# Substitutions in a minibinder against a DUF4333 domain-containing protein

The site on this Nocardiaceae DUF4333 domain-containing protein posed a mixed chemical problem. A helix presented nonpolar side chains beside acidic ones, a neighbouring strand offered backbone hydrogen bonds among charged residues, and an N-terminal loop added small hydrophobic surfaces. All structures and binding effects described here were predicted by computation, and none was measured.

Target sequence: MRARPVTPSTALTGGIAEIACENAIEDQLKAPSTADFPDTNSKRISGGAFDVRGIVDSENAFGGTVRNYFGCTVAPAGYDKHRVTVNELTNN

Starting minibinder, 67 residues: SAIEEAYREAKEAAEAEAEASGRRRSLLAPRTDRDGNTVFSIRTVEVDKNGKRTYDFRFLVVPADAN

Predicted structure:
């Protein structure tokens, strides 16, 4: 009998979509280890996809905090695969 | 613990998949979703002909009650 707790996720949920988007946003930051996501939300759209939007705070080279607004589309892309397109990452 | 075992298994899966496909996949630090589940993310970055980056993720989920 298997005792593994790990389960592949095949269903795209709002929570998974938010995690996926945040992970993609971090790839585009200069100092991703400093990133904080105080406000991430998702809205289901057609095709089982999600529109994810939020705020990310991260540190610049001088130790100051930079706040960016982001938006992603997260869509099913296969059995256990989900595709993220970053649509927006802007300073406000 | 269940989380440590899940991390080890996710890392082995990512490494095995990379070897079999010839593509490098990254296992990212886990995140906790809004229900308390621990989510490991395996990321592949694709760059299209226009230079735009797209991200494919596979997720391995450890339910909150598995700890």
């Amino acid at each position: 009998m298997r005792a593994r707790p790990v389960t592949p996720s095949t269903a795209l949920t709002g929570g998974i979509a938010e995690i996926a988007c945040e992970n993609a946003i971090e790839d585009q930051l200069k100092a991703p280890s400093t990133a904080d996501f105080p406000d991430t939300n998702s809205k289901r759209i057609s095709g089982g996809a999600f529109d994810v939007r939020g705020i990310v705070d991260s540190e610049n080279a001088f130790g100051g905090t930079v706040r960016n607004y982001f938006g992603c589309t997260v869509a099913p892309a296969g059995y256990d695969k989900h595709r993220v397109t970053v649509n927006e990452l802007t300073n406000n | 613990s269940a989380i440590e075992e899940a991390y080890r298994e996710a890392k082995e899966a990512a490494e095995a998949e990379a070897e079999a496909s010839g593509r490098r996949r990254s296992l990212l630090a886990p995140r906790t979703d809004r229900d308390g589940n621990t989510v490991f993310s395996i990321r592949t970055v694709e760059v299209d002909k226009n230079g735009k980056r797209t991200y494919d993720f596979r997720f391995l989920v450890v339910p909150a009650d598995a700890n």

The binder's third strand initially paired with target H82 and V84 at one end and target T7 and S9 at the other. Its first two strands faced the target helix, and its own helix met the N-terminal loop. Each mutant was made from, and compared with, the baseline, meaning the best design up to that point. All substitutions were in the binder.

## E9Q, R58V and V62A

Helix residue E9 and third-strand R58 formed salt bridges with target R4 and D80, respectively, while V62 had no lasting contact. The E9Q/R58V/V62A mutant was predicted to keep roughly the affinity of the baseline and was not retained. Q9 hydrogen-bonded to the backbone of target V6, V58 lay against target K81, and binder F40 gained contact with target V6. The two bridges were apparently dispensable or compensated.

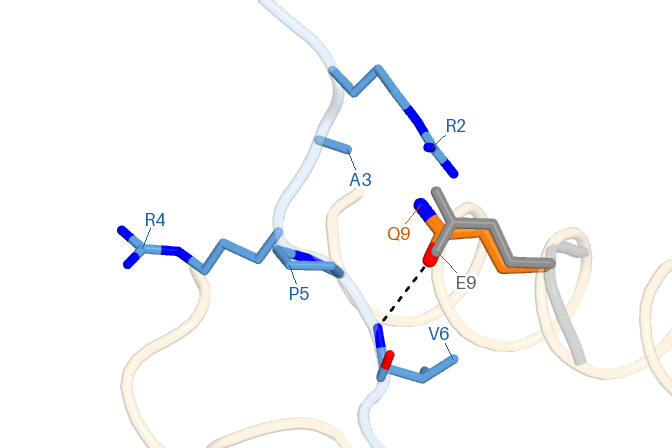
E9Q is shown with the old side chain in gray, the new one in orange, and target R2 through V6 in blue. These views use one predicted model apiece and draw its polar contacts as dashes; the description keeps to bonds found in a majority of the models.

## A6Q and Y55F

Helix residue A6 touched target V6, and third-strand Y55 rested on target A24 and D27 while hydrogen-bonding to D27 and Q28. A6Q with Y55F appeared to impair modelled binding and was discarded. Packing and backbone pairing survived, but F55 made neither side-chain hydrogen bond. The missing hydroxyl was a plausible cause, although A6Q could have contributed.

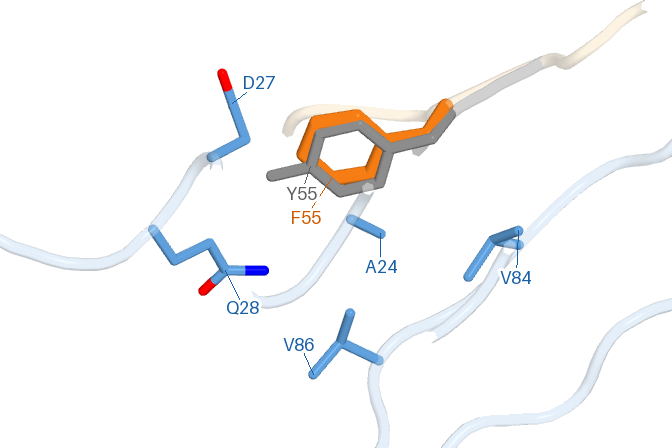
Y55F is shown with target A24, D27, Q28, V84 and V86.

## A13I

A13, in the binder helix, had no persistent target contact. Adding A13I was expected to make binding tighter, and this mutant became the baseline. I13 reached target P8, suggesting that the longer nonpolar side chain added useful packing, even though binder R43 lost its salt bridge to target D27.

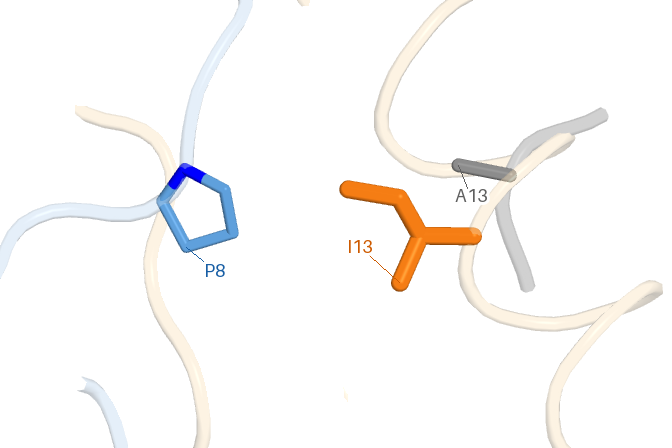
A13I is shown with target P8.

## E9Y and V39I

Binder E9 now lay against target V6, and second-strand V39 against target I16 and I19. The E9Y/V39I change decreased computed affinity and was dropped. Y9 touched target R4 and V6, and I39 kept both partners. However, binder I13 left target P8 and binder R31 lost its bridge to target E26, so the added bulk may have shifted the fit.

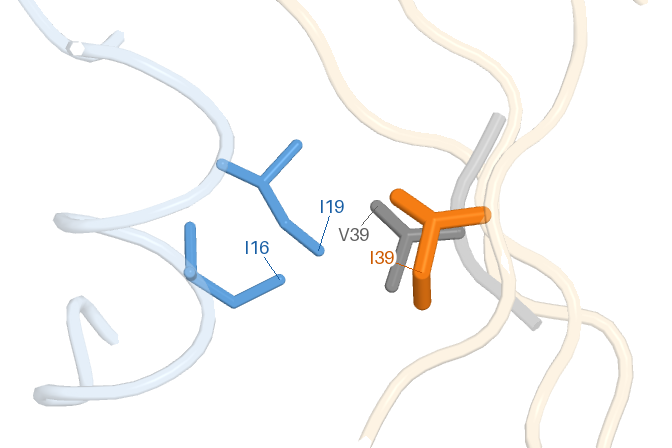
V39I is shown with target I16 and I19.

## R34A

Binder loop residue R34 formed a salt bridge with target E18 and a hydrogen bond to the backbone of target T40. With R34A, affinity was predicted to decrease, so arginine stayed. Alanine made neither interaction, and binder I13 and L60 both left target P8. These losses presumably outweighed the salt bridges regained elsewhere.

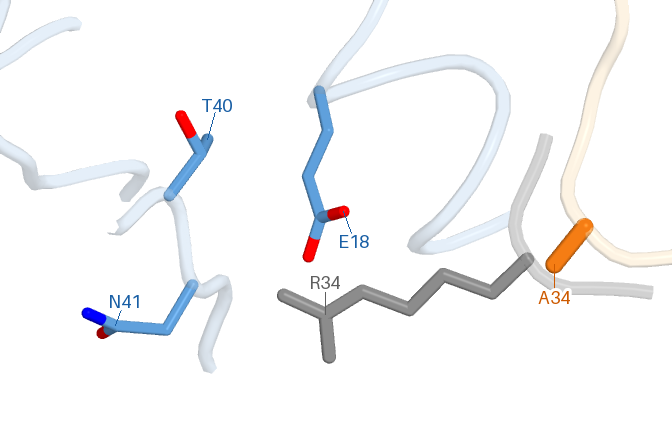
R34A is shown with target E18, T40 and N41.

## R25W and R43M

Binder loop residue R25 had no stable partner, and second-strand R43 only grazed target N23 and D27. The prediction for R25W with R43M was strongly affinity-enhancing, and both entered the baseline. W25 settled against target K81, which also gained a salt bridge from binder E17, while M43 made no lasting contact. Indole packing along the lysine chain and reduced positive charge may both have helped, but the substitutions were not tested separately.

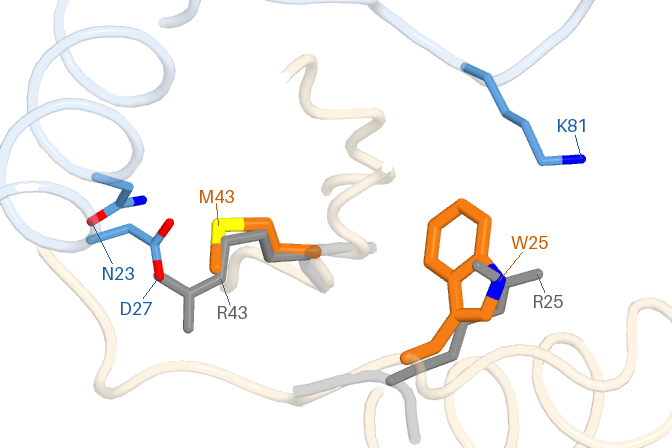
R43M and R25W are shown with target N23, D27 and K81.

## E9F and Y55R

Binder E9 now lacked a regular partner, whereas Y55 still hydrogen-bonded to target D27 and Q28. The E9F/Y55R mutant was predicted to lose affinity and was set aside. F9 touched target R4, and R55 bridged to target D27, but binder R53 lost its own bridge there and binder F57 left target A20. The two arginines may have competed for one carboxylate.

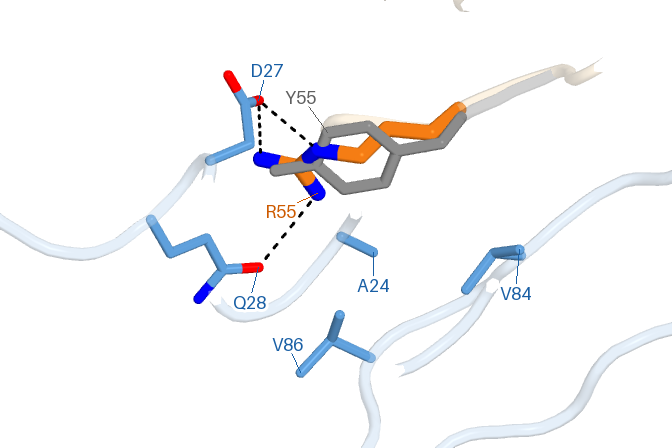
Y55R is shown with target A24, D27, Q28, V84 and V86.

## R34N

In this baseline, binder R34 held only its salt bridge to target E18. R34N appeared to have essentially no effect on modelled binding and was not adopted. N34 scarcely reached E18, so the bridge seemed inessential here. The contrast with R34A might have reflected asparagine's suitability for loops, or the changed baseline.

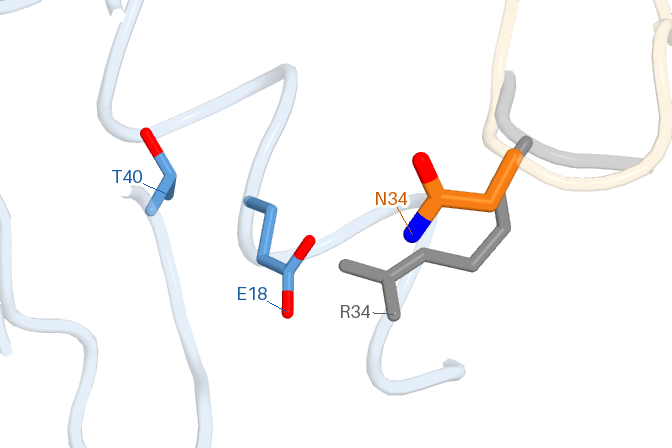
R34N is shown with target E18 and T40.

## E17M

E17, in the binder helix, formed a salt bridge with target K81. Adding E17M was expected to leave binding much the same, and glutamate was kept. M17 only brushed K81, and binder R58 lost its packing there. This charge pair probably contributed little, as is common when water competes for both partners.

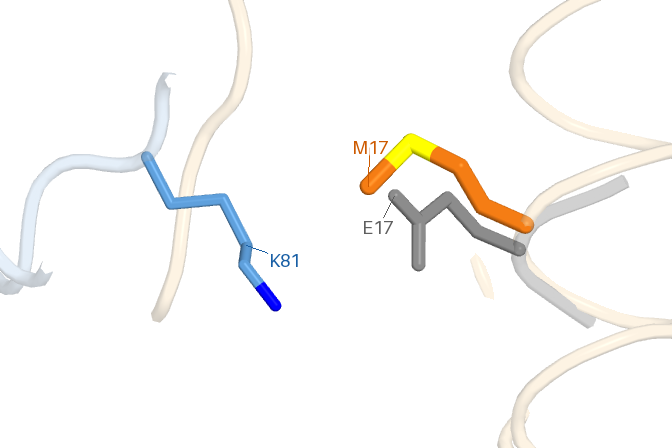
E17M is shown with target K81.

## L28S, R34H and F57E

Binder loop residues L28 and R34 engaged target N23 and E18, respectively, and third-strand F57 lay against target A20, N23 and V84. Together, L28S, R34H and F57E sharply decreased computed affinity and were rejected. Both loop contacts faded, and binder W25 left target K81. E57 kept its backbone pairing but placed a carboxylate against nonpolar target A20 and V84, a likely penalty that could not be separated from the others.

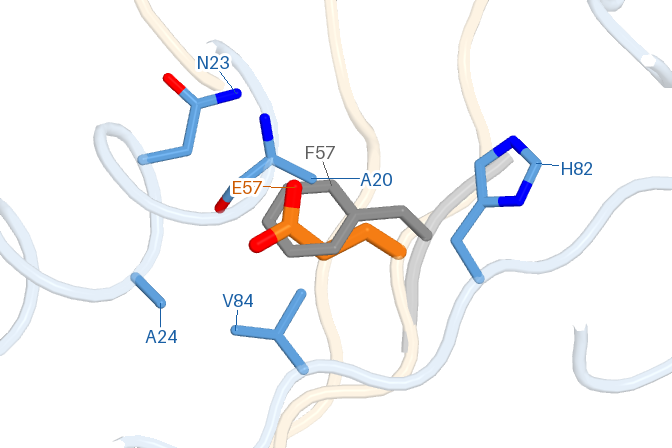
F57E is shown with target A20, N23, A24, H82 and V84.

## R58P

Binder R58 lay against target D80 and K81, forming a salt bridge with the former. With R58P, affinity was predicted to fall steeply, and the baseline stood. P58 touched only K81. Because the mutant containing R58V had tolerated losing the same bridge, the likelier cause was proline itself, whose constrained backbone and missing amide hydrogen suit strands poorly.

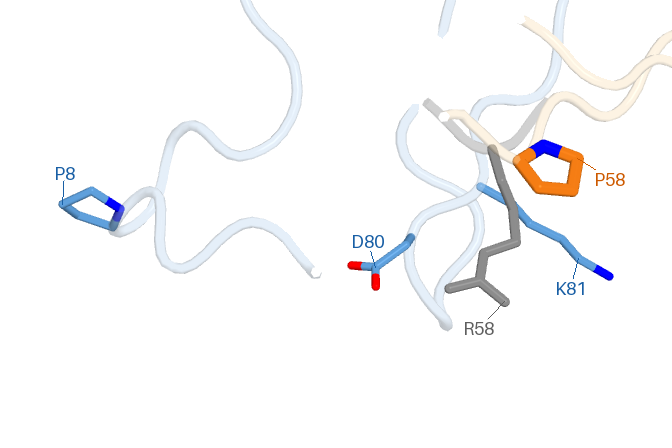
R58P is shown with target P8, D80 and K81.

## R31K, T44A and R58I

First-strand R31 touched target I19, bridged to E22 and E26, and hydrogen-bonded to N23. Second-strand T44 had no stable contact, and binder R58 engaged target D80 and K81. The combination of R31K, T44A and R58I was computed to be affinity-enhancing and became the baseline. K31 preserved the arginine's interactions, while binder I58, I13 and L60 gathered on target P8 and binder F59 regained backbone pairing with target S9. This hydrophobic cluster plausibly explained the gain, although no substitution was isolated.

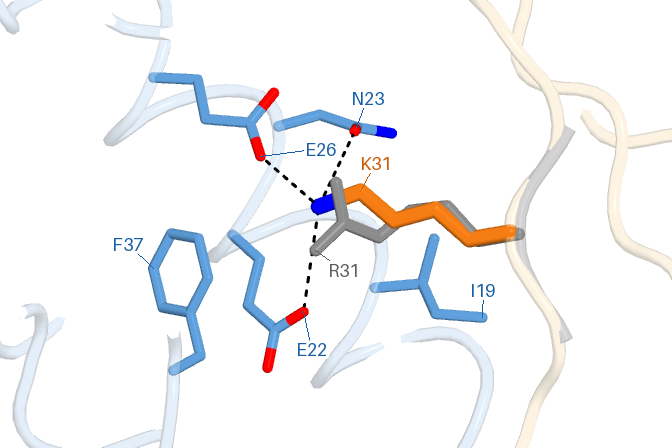
R31K is shown with target I19, E22, N23, E26 and F37.

## A16R and A20E

Neither A16 nor A20 of the binder helix contacted the target consistently. The A16R/A20E mutant was predicted to retain about the same affinity and was not carried forward. The new side chains also found no target partner, so their charges probably remained in solvent.

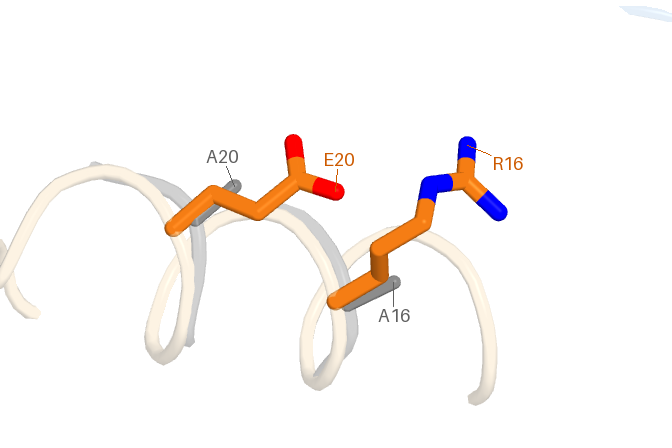
A16R and A20E are shown, with no target residue near enough to draw.

## E9R, T32R and I58P

Binder E9 and first-strand T32 grazed target V6 and I19, respectively, while I58 rested on target P8 and K81. E9R, T32R and I58P together appeared to impair modelled binding severely and were discarded. R9 hydrogen-bonded to the backbone of target V6, and R32 remained marginal. Binder P58 and I13 lost target P8, and binder F59 lost its pairing with target S9. Given the R58P result, proline was the likeliest cause.

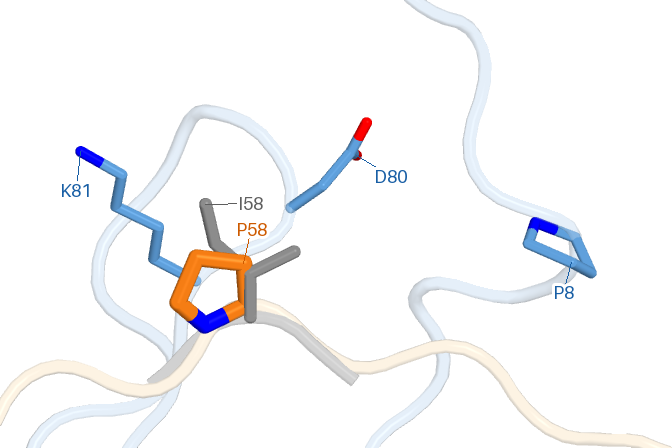
I58P is shown with target P8, D80 and K81.

## L28S

Binder L28 leaned on target N23 from its loop. Introducing L28S alone was expected to make binding weaker, so leucine remained. S28 hardly reached N23, and no other contact changed, suggesting that leucine's bulk provided useful packing even against a polar residue.

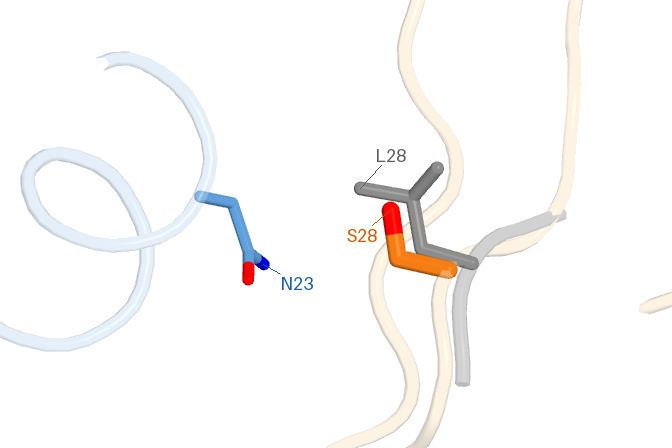
L28S is shown with target N23.

## A6E, Y55W and V61I

Binder A6 touched target V6, Y55 hydrogen-bonded to target D27 and Q28, and third-strand V61 met target I16. The A6E/Y55W/V61I change lowered predicted affinity and was not kept. W55 extended to target V86 and I61 to target S9, but the hydrogen bond to Q28 disappeared, E6 disengaged, and binder L60 left target P8. Broader packing apparently failed to offset these losses.

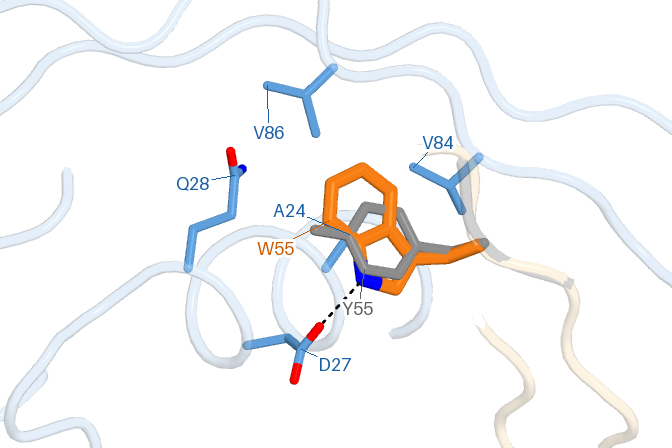
Y55W is shown with target A24, D27, Q28, V84 and V86.

## R34A and L60F

Binder R34 paired with target E18, and third-strand L60 lay on target V6 and P8. With R34A and L60F, affinity was predicted to drop greatly, and neither was adopted. A34 lost the bridge, whereas F60 kept both partners and added target T7. R34A alone had cost less on an earlier baseline, hinting that phenylalanine fitted poorly, but the contacts did not show why.

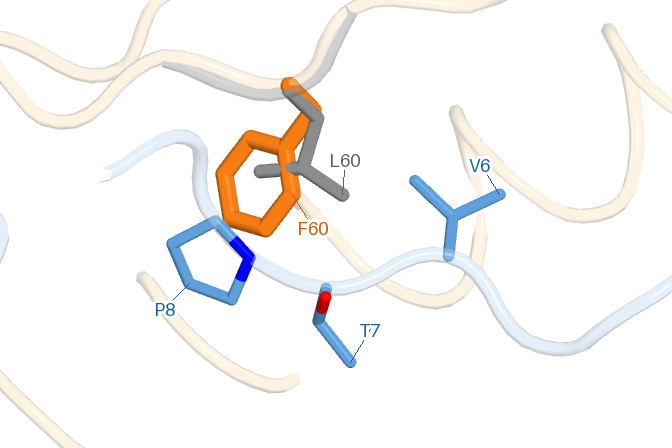
L60F is shown with target V6, T7 and P8.

## T32V

Binder T32 made only glancing contact with target I19. T32V was computed to be approximately affinity-neutral, and the baseline was unchanged. The similarly shaped valine stayed equally peripheral, suggesting that the threonine hydroxyl mattered little.

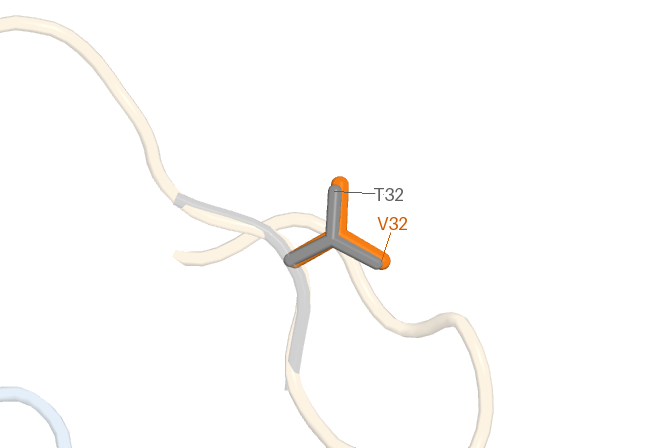
T32V is shown, with no target residue near enough to draw.

## E17W, Y55N and D56L

Binder E17 and third-strand D56 formed salt bridges with target K81 and R83, respectively, and Y55 lay across target A24, D27 and V84. The E17W/Y55N/D56L mutant was predicted to lose much affinity and was rejected. W17 and L56 offered packing without charge pairing, although binder E46 picked up target R83. N55 still hydrogen-bonded to target D27 but not Q28, and packed only against A24. Losing the ring and both original bridges may have acted together.

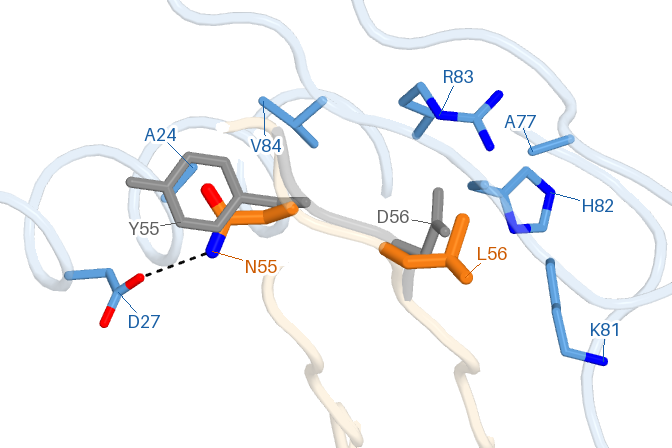
Y55N and D56L are shown with target A24, D27, K81, R83 and V84 among their neighbours.

## A13I, R25W, R31K, R43M, T44A and R58I combined

The best design carried these six substitutions. Its interface was modelled with confidence, and its predicted binding was far better than that of the starting design.

Final sequence: SAIEEAYREAKEIAEAEAEASGRRWSLLAPKTDRDGNTVFSIMAVEVDKNGKRTYDFIFLVVPADAN

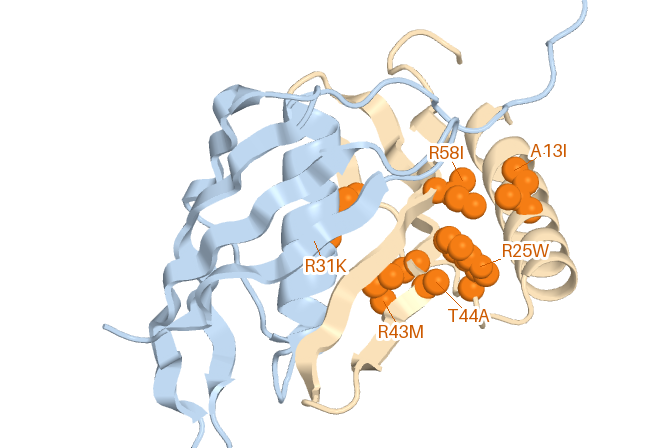
The final complex is shown with the target in pale blue, the binder in pale orange, and side chains differing from the start as orange spheres.

The predictions favoured a binder whose third strand paired with the target backbone and carried aromatic side chains. Tyrosine suited binder position 55, combining packing with hydrogen bonds to target D27 and Q28. Every mutant replacing it fared worse, although each carried other substitutions. Binder F57 and F59 covered the nonpolar surface around target A20, with binder V39 and V61 against target I19 and I16.

Around target P8, the favoured side chains were aliphatic, namely isoleucine at binder positions 13 and 58 and leucine at 60. Binder W25, introduced together with M43, covered target K81. Along the target helix, the preferred design kept leucine at binder position 28 against target N23, and a positive charge at binder position 31 facing target E22 and E26. Binder position 34 accepted arginine or asparagine.

The predictions argued most directly against proline at binder position 58, serine at 28 and alanine at 34, and less directly against a carboxylate at 57 or phenylalanine at 60. Peripheral salt bridges were often expendable, and extra bulk appeared useful only where it reached new target surface while leaving the central contacts intact.